# Mutating a minibinder against molybdopterin synthase

The target is the molybdopterin synthase catalytic subunit from Pseudomonadota.

Target sequence: MRILTTALDPAALTAELVNDRAHSQGALVTFVGMVRDLTNNPVTAMQLEHYPGMTEKSLTAIIGRARARWPLGQVLIAHRVGMLHPGEPIVFVGVTGSHRREAFAACEFLMDYLKTEAPFWKKEFTPEGERWVEAKQSDDEAAKRWRAARQQQQ

Starting binder: DEEYRAARNFLYRLAKFYAALGKADSSFSEDGRYLVYRLEISVDDKEEVEEHAESFLELLKRHNVPVEEFKVEFDEEKKAMYLEVWLLQEEEQ

A model of the two together, with the target as the first chain:
């Protein structure tokens, strides 16, 4: 996993995953989250903060939980912090595995837990001012389904 | 009011983070005046505690958390850091 203060390059990160011949790969799934760049979006910039040292512990633990559930090859999370503008990449998640089902499931799992458990905070800037973005209920609901599935595996 | 809501949102997300890696809870103080968040996470040594506590205080300041009291302790035997954040509940906005 990586915490970046500079521009995130999804193409370069994808190439790293494809070119790694040390792991068995039958599928690669990537996800890139970006600052929304919509016609009517009043947001002009975004500040991403994190809890240094602890963010790294959190992401490592989330990756470990994904590996406990699926046999995965490579797992890469790269997350930007600092000031970003519309259209800039925020987060990259890349997962390889023997089959697509595992790679898709793990990628979704990683994102659901990253959005709810990792200590990132987002401040948005508009012409009217700035504000910290509140946690979304939909993110909490997405994460809950993975906990229920884990309980069934007892 | 806005400041208090922002502080609750910040602490809510921190509590979820701590619950995922350790323990987090909240309770009222005995006199009912304070909402107290208690956060616990595993750490290797005292130097790690000092670094994390300093970073935590900086986060509190940047998010304008109206902290009445902040406590940090390290249990060397358990390799655990304990953080307490005290918010005044009786403040009206």
């Amino acid at each position: 996993m990586r915490i970046l203060t500079t521009a995130l390059d999804p193409a370069a990160l994808t190439a790293e995953l494809v070119n790694d011949r040390a792991h068995s790969q039958g599928a690669l799934v990537t996800f890139v989250g970006m600052v929304r760049d919509l016609t009517n979006n009043p947001v002009t910039a975004m500040q991403l903060e994190h809890y240094p040292g602890m963010t790294e512990k959190s992401l490592t633990a989330i990756i470990g939980r994904a590996r406990a559930r699926w046999p995965l090859g490579q797992v890469l999370i790269a997350h930007r912090v600092g000031m970003l503008h519309p259209g800039e990449p925020i987060v990259f998640v890349g997962v390889t595995g023997s089959h697509r089902r595992e790679a898709f499931a793990a990628c979704e799992f990683l994102m659901d837990y990253l959005k709810t458990e990792a200590p990132f905070w987002k401040k948005e800037f508009t012409p009217e001012g700035e504000r910290w973005v509140e946690a979304k209920q939909s993110d909490d609901e997405a994460a809950k389904r993975w906990r229920a599935a884990r309980q069934q595996q007892q | 009011d806005e400041e208090y809501r922002a502080a609750r949102n910040f602490l809510y997300r921190l509590a979820k983070f701590y619950a995922a890696l350790g323990k987090a809870d909240s309770s009222f103080s005995e006199d009912g005046r304070y909402l107290v968040y208690r956060l616990e996470i595993s750490v290797d040594d005292k130097e790690e505690v000092e670094e994390h506590a300093e970073s935590f205080l900086e986060l509190l300041k940047r998010h304008n958390v109206p902290v009445e009291e902040f406590k940090v302790e390290f249990d060397e035997e358990k390799k655990a850091m304990y953080l307490e954040v005290w918010l005044l509940q009786e403040e009206e906005q």

All structures and binding effects here are model predictions, so experiments might show something different.

## H52Y

H52Y seems to cut predicted affinity sharply. In the starting design, His52 on the binder's second helix makes a backbone hydrogen bond to target Tyr51 and rests against Gly53 and Met54. With tyrosine, the model cannot place the binder reliably. A ring lying against glycine is very close to the target's main chain, so there may be no room for a larger one.

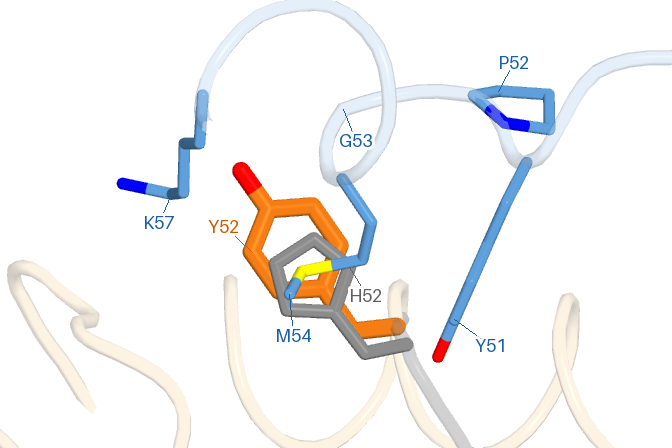
H52Y beside target Tyr51, Gly53 and Met54, with the old side chain in gray, the new one in orange and target residues in blue. Dashes in these pictures mark polar contacts in a single prediction; some don't hold up in repeat predictions, and the text doesn't count them.

## L14Y

With L14Y in the binder, the prediction is a much poorer binder than the incumbent, which is still the starting design. Leu14, on the first helix, fits against the rings of target Tyr51 and Trp121. The tyrosine variant has no dependable binding mode. My inference is that this spot suits a compact hydrocarbon better than a long side chain with a polar tip.

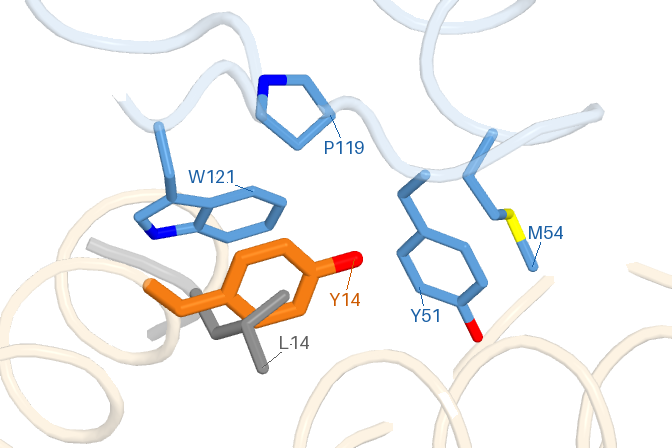
L14Y overlaid on the incumbent's pose, with target Tyr51, Met54, Pro119 and Trp121.

## R62N

It seems that the R62N variant binds the target far more strongly than the incumbent in the model. Arg62, on the binder's second helix, lies along target Glu49 and forms a salt bridge with it. Asparagine replaces that with a hydrogen bond to the same glutamate. Exposed salt bridges often earn little against competing water, and a short amide has less flexibility to lose, which may contribute. R62N is carried forward.

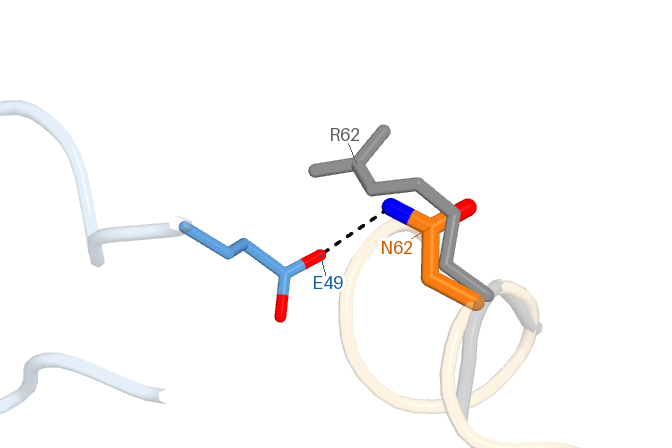
R62N next to target Glu49.

## H63E

H63E appears to diminish computed affinity severely. The binder's His63, also on the second helix, hydrogen-bonds to target Glu49 and touches Trp121 and Trp132. Glutamate leaves the position of the binder uncertain. The likely trouble is that it removes a hydrogen-bond donor and sets a negative charge beside the target's own carboxylate.

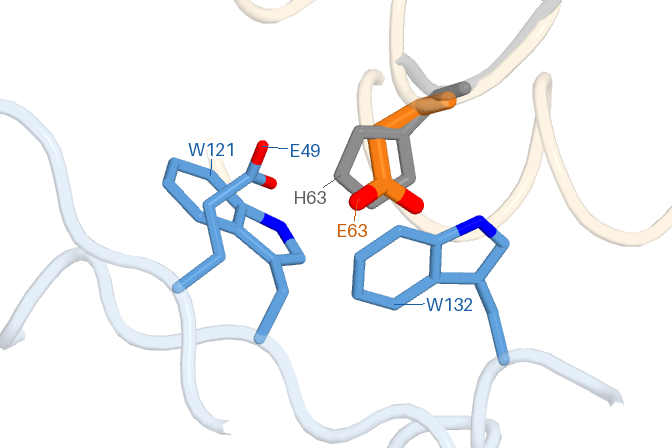
H63E superimposed on the incumbent's pose, near target Glu49, Trp121 and Trp132.

## A20F

Put A20F in the binder and it is likely a better binder than the incumbent, by prediction. Ala20, on the first helix, reaches only target Glu117. Phenylalanine keeps that contact and extends to Ala61, Ile62, Arg65 and Tyr113, apparently covering a largely nonpolar patch that a methyl group leaves open.

Elsewhere, binder Tyr18 picks up target Met54, His52 meets Lys57, and Ser42 gains a backbone hydrogen bond to Lys57. Binder Asn9 and Tyr12 give up contacts around target Glu134 and Ala135. A20F joins R62N in the incumbent.

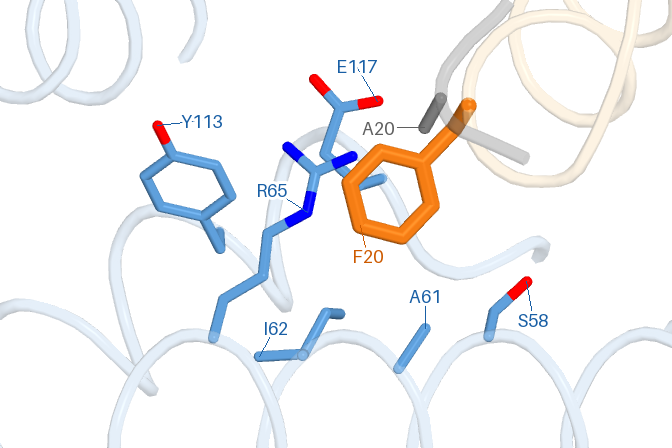
A20F among target Ala61, Ile62, Arg65, Tyr113 and Glu117.

## L59F

The L59F variant is predicted to bind much less strongly than the incumbent. Leu59, on the binder's second helix, nestles against target Glu49, Tyr51 and Trp121. With phenylalanine, no convincing complex emerges. Aromatic neighbors might look inviting for another ring, but leucine probably fills the available space already.

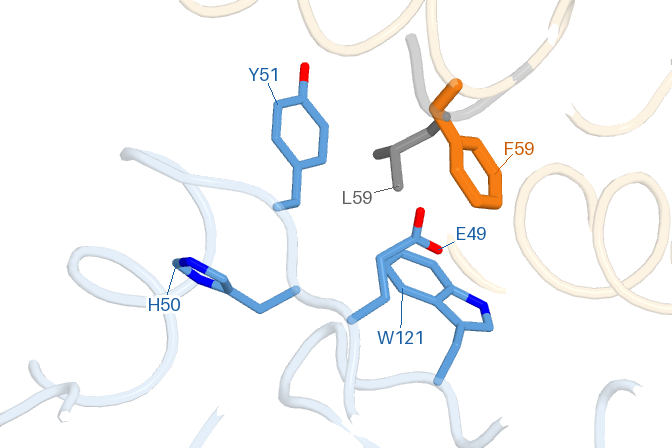
L59F placed on the incumbent's pose, with target Glu49, His50, Tyr51 and Trp121.

## Y18F

Y18F seems to leave modelled affinity intact. Tyr18, on the binder's first helix, hydrogen-bonds to target Tyr51 and leans on both Tyr51 and Met54. Phenylalanine loses the hydrogen bond but keeps the packing, suggesting that the ring does most of the work. With no clear gain, the incumbent keeps tyrosine.

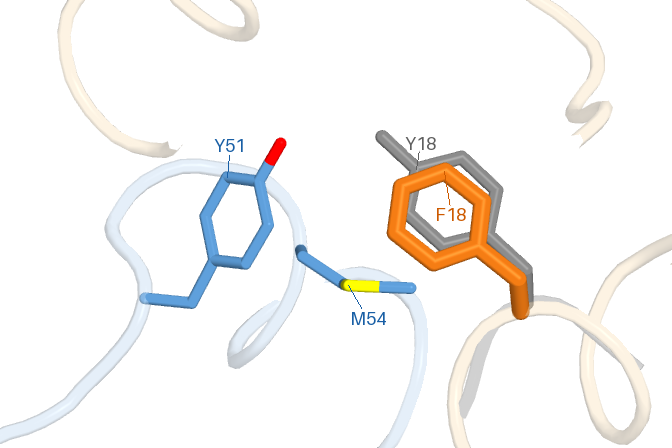
Y18F against target Tyr51 and Met54.

## H63R

H63R gives a binder that is expected to be on par with the incumbent. Arginine turns the histidine's hydrogen bond with target Glu49 into a salt bridge and still touches Trp132. It loses Trp121, however, and binder Asn62 no longer bonds to Glu49, so the changes may cancel. Together with H63E, this suggests that position 63 needs a donor for the target's carboxylate. His63 stays.

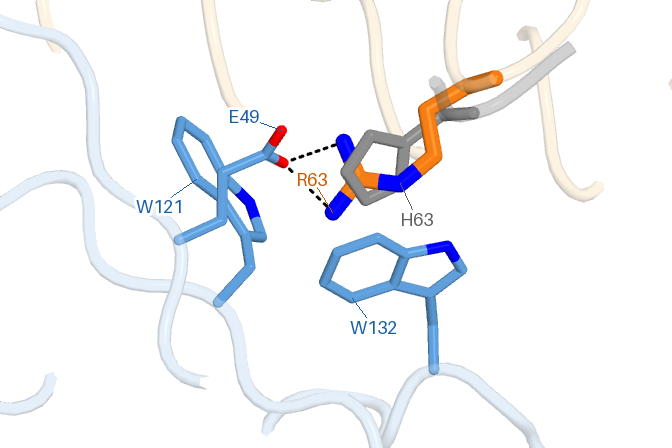
H63R with target Glu49, Trp121 and Trp132.

## L21R

It seems from the prediction that the L21R variant binds far less strongly than the incumbent. Leu21, on the binder's first helix, sits against target Met54, Lys57 and Ser58. Arginine instead forms a salt bridge with Glu117, close to the like charge of Arg65, and the binder shifts.

Binder Arg5 and Asn9 regain target Glu134, but Tyr18 comes away from Tyr51 and Phe20 from Ala61. The new ion pairs apparently cannot repay the lost nonpolar packing.

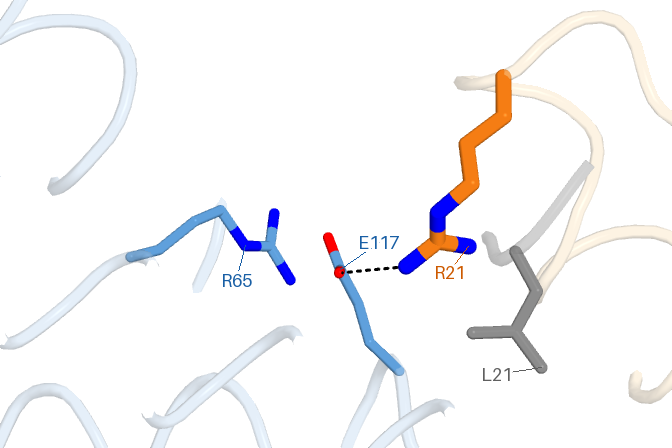
L21R near target Arg65 and Glu117, with the old binder laid onto the new pose.

## N62M

N62M appears to lower predicted affinity. Methionine touches target Glu49 and Trp132 but cannot replace the asparagine's hydrogen bond to Glu49. Binder Leu59 and His63 also lose their hold on that glutamate. Asparagine has now outperformed both arginine and methionine, so a short polar side chain seems to suit this spot better than a long one. Asn62 is retained.

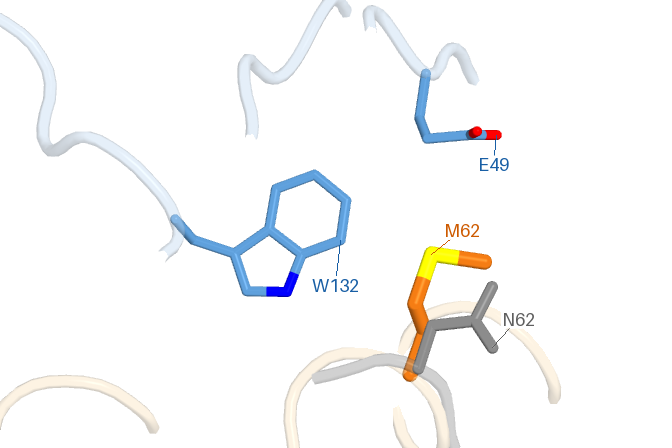
N62M beside target Glu49 and Trp132.

## L14R

With L14R, the computed result is a far poorer binder than the incumbent. The leucine's fit against target Tyr51 and Trp121 gives way to a complex the model cannot settle on. Arginine can stack on aromatic rings, but burying its charge is costly. As with tyrosine, a longer and more polar side chain seems a poor match here.

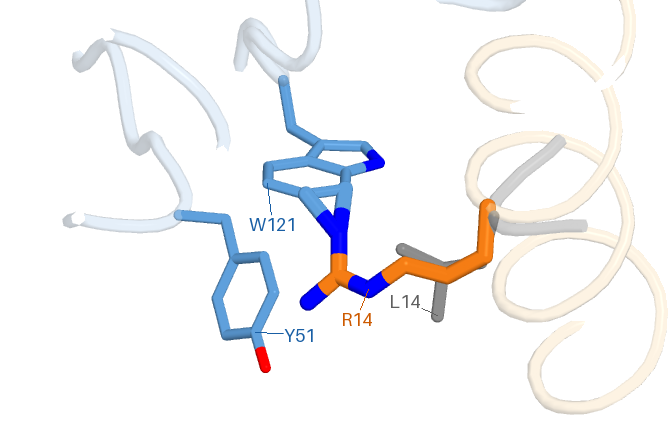
L14R by target Tyr51 and Trp121.

## L21E

The L21E variant is expected to bind much more weakly than the incumbent. Where leucine touches target Met54, Lys57 and Ser58, glutamate finds no lasting partner, even with that lysine nearby. Binder Arg13 gains a hydrogen bond to the backbone of target Lys115, but Tyr18 again loses Tyr51 and Phe20 loses Ala61. Both charges fare badly at position 21, which points to a need for hydrophobic packing.

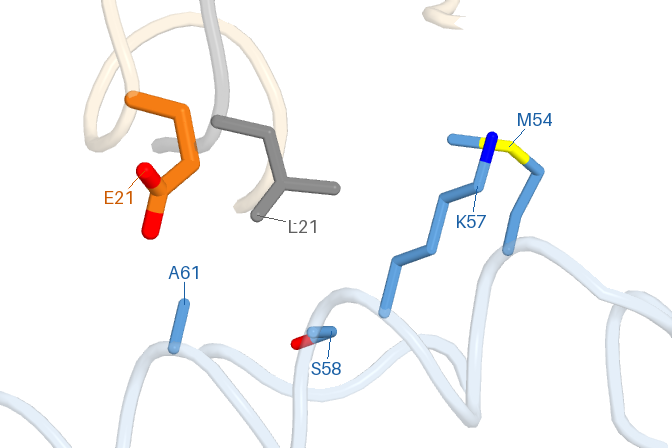
L21E with target Met54, Lys57, Ser58 and Ala61.

## H52F

H52F seems to reduce modelled affinity greatly. Phenylalanine keeps the histidine's backbone hydrogen bond to target Tyr51 and its contacts with Gly53, Met54 and Lys57, so the local contacts don't explain the drop.

Further away, binder Tyr18 loses target Tyr51 and Phe20 loses Ala61, while Asn9 gains Val133 and Glu134 and Arg13 gains Trp121. Perhaps a six-membered ring, here as in H52Y, disturbs how the whole binder sits.

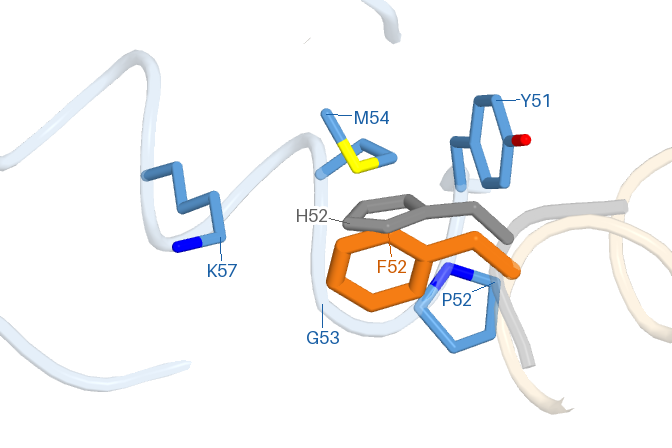
H52F along the target stretch of Tyr51, Pro52, Gly53, Met54 and Lys57.

## R13Q

R13Q in the binder likely makes it better than the incumbent, according to the model. In the starting design, Arg13 on the first helix bonds to the target backbone at Lys115, Ala118 and Phe120, but in the incumbent it only rests on Ala135. Glutamine makes a hydrogen bond to target Trp121. A shorter, neutral side chain with a definite partner is plausibly worth more than an underused arginine. R13Q is carried forward alongside R62N and A20F.

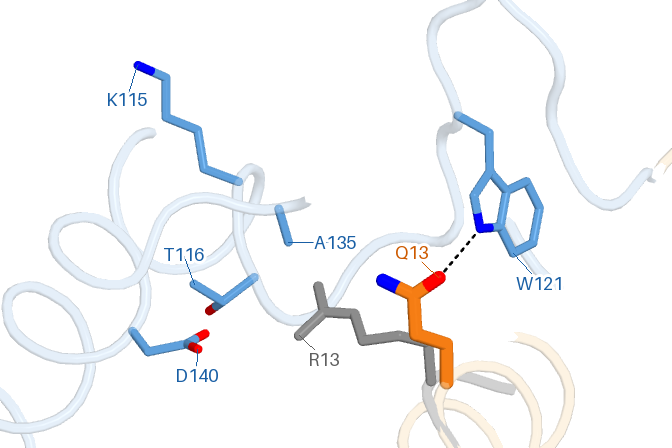
R13Q near target Lys115, Thr116, Trp121, Ala135 and Asp140.

## L59Y

It seems that the L59Y variant binds far less strongly than the incumbent in the calculation. Once tyrosine replaces the leucine that touches target Glu49, Tyr51 and Trp121, the binder has no well-defined placement. A hydroxyl that could in principle pair with Glu49 doesn't rescue it. Phenylalanine behaves the same way, so ring bulk is the likely shared problem.

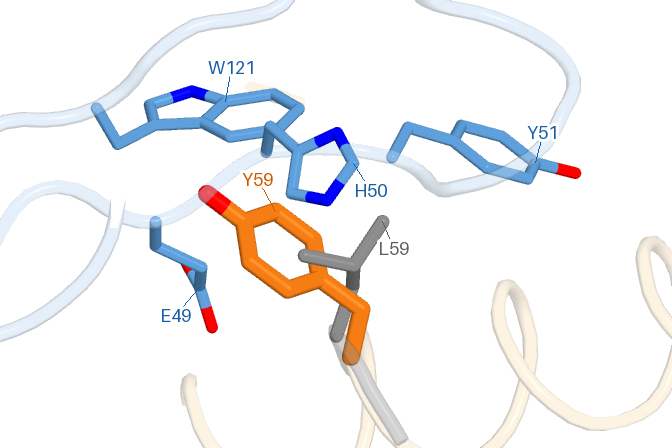
L59Y overlaid on the incumbent's pose, with target Glu49, His50, Tyr51 and Trp121.

## F17V

F17V appears to leave predicted affinity about where it is. Phe17, on the binder's first helix, spreads across target Glu117, Ala118, Pro119 and Trp121. The smaller valine keeps Pro119 and picks up Met54.

Binder Gln13 and His63 lose target Trp121, while Lys16 gains a hydrogen bond to the Thr116 backbone and a salt bridge with Asp140. That compensation may be why the ring is dispensable. The incumbent keeps Phe17.

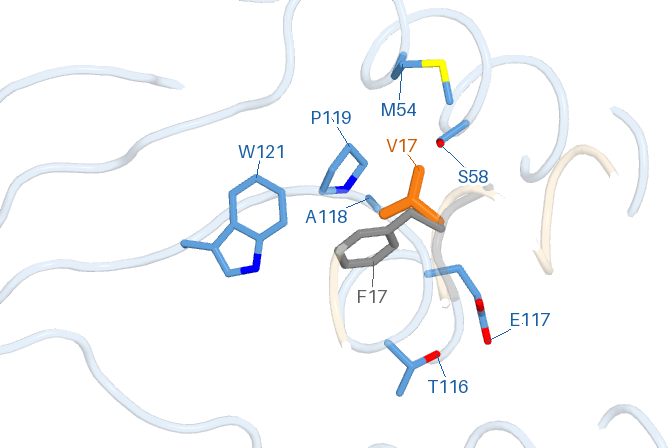
F17V with target Met54, Glu117, Ala118, Pro119 and Trp121.

## S42I

With S42I, the binder is predicted to be roughly level with the incumbent. Ser42, on the binder's second strand, makes a backbone hydrogen bond to target Lys57, and isoleucine does the same. The side chain seems to contribute little to this contact, which would explain the tolerance. Serine stays.

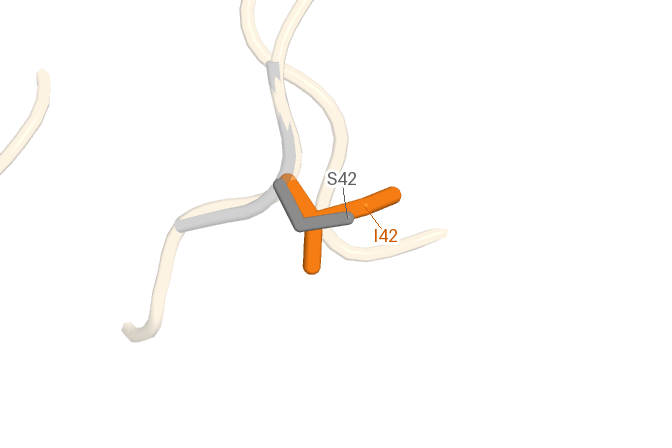
S42I, with no target residue close enough to be drawn.

## I41H

The I41H variant is modelled as binding less strongly than the incumbent. Ile41, on the binder's second strand, touches target Met54, and so does histidine. Binder Phe20 even gains target Ser58, and Ser55 gains Pro52, so the contacts alone don't account for the loss. A polar ring may be a poorer partner for methionine, or may suit the strand less well than branched isoleucine. Ile41 is kept.

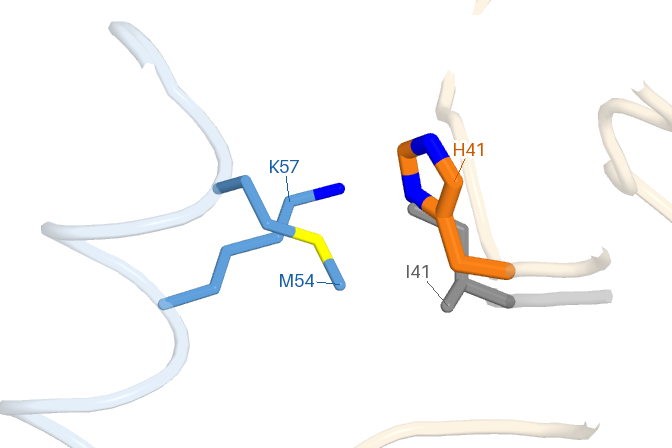
I41H next to target Met54 and Lys57.

## The resulting design and the target's preferences

The best design overall carries R13Q, A20F and R62N. It is predicted to bind far better than the starting design, and its interface is modelled with confidence.

Final binder: DEEYRAARNFLYQLAKFYAFLGKADSSFSEDGRYLVYRLEISVDDKEEVEEHAESFLELLKNHNVPVEEFKVEFDEEKKAMYLEVWLLQEEEQ

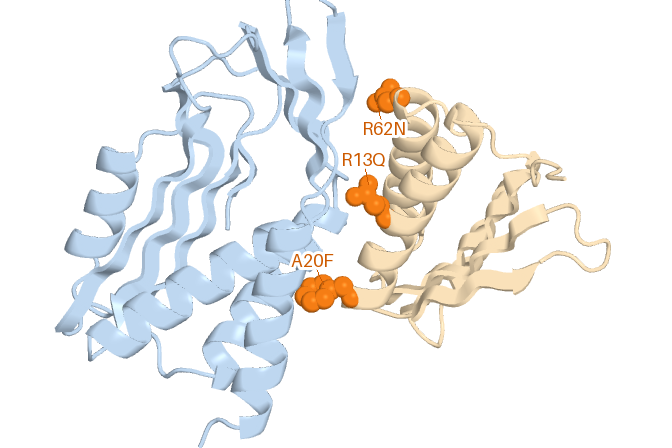
The whole final complex, with the target in pale blue, the binder in pale orange and the side chains that differ from the start as orange spheres.

The predictions favor a close-fitting hydrophobic core over target Tyr51, Met54 and Trp121. Binder positions 14, 21 and 59 do best as leucine, position 41 as isoleucine, and position 52 as histidine against the target's Tyr51 to Gly53 loop. Binder Phe10, Ser55 and Phe56 also line this surface, and Glu48 pairs with target Lys57, though these are untested.

Added bulk is favored at binder position 20, where phenylalanine reaches target Ala61, Ile62, Arg65 and Tyr113. At positions 13 and 62, the model prefers neutral amides that hydrogen-bond to target Trp121 and Glu49, respectively. Position 63 wants a donor for Glu49, either histidine or arginine. There is some freedom to use valine at 17, phenylalanine at 18 or isoleucine at 42.

The predictions argue against phenylalanine or tyrosine at binder positions 52 and 59, tyrosine or arginine at 14, either charge at 21, histidine at 41, long side chains at 62, and a negative charge at 63 facing the target's Glu49.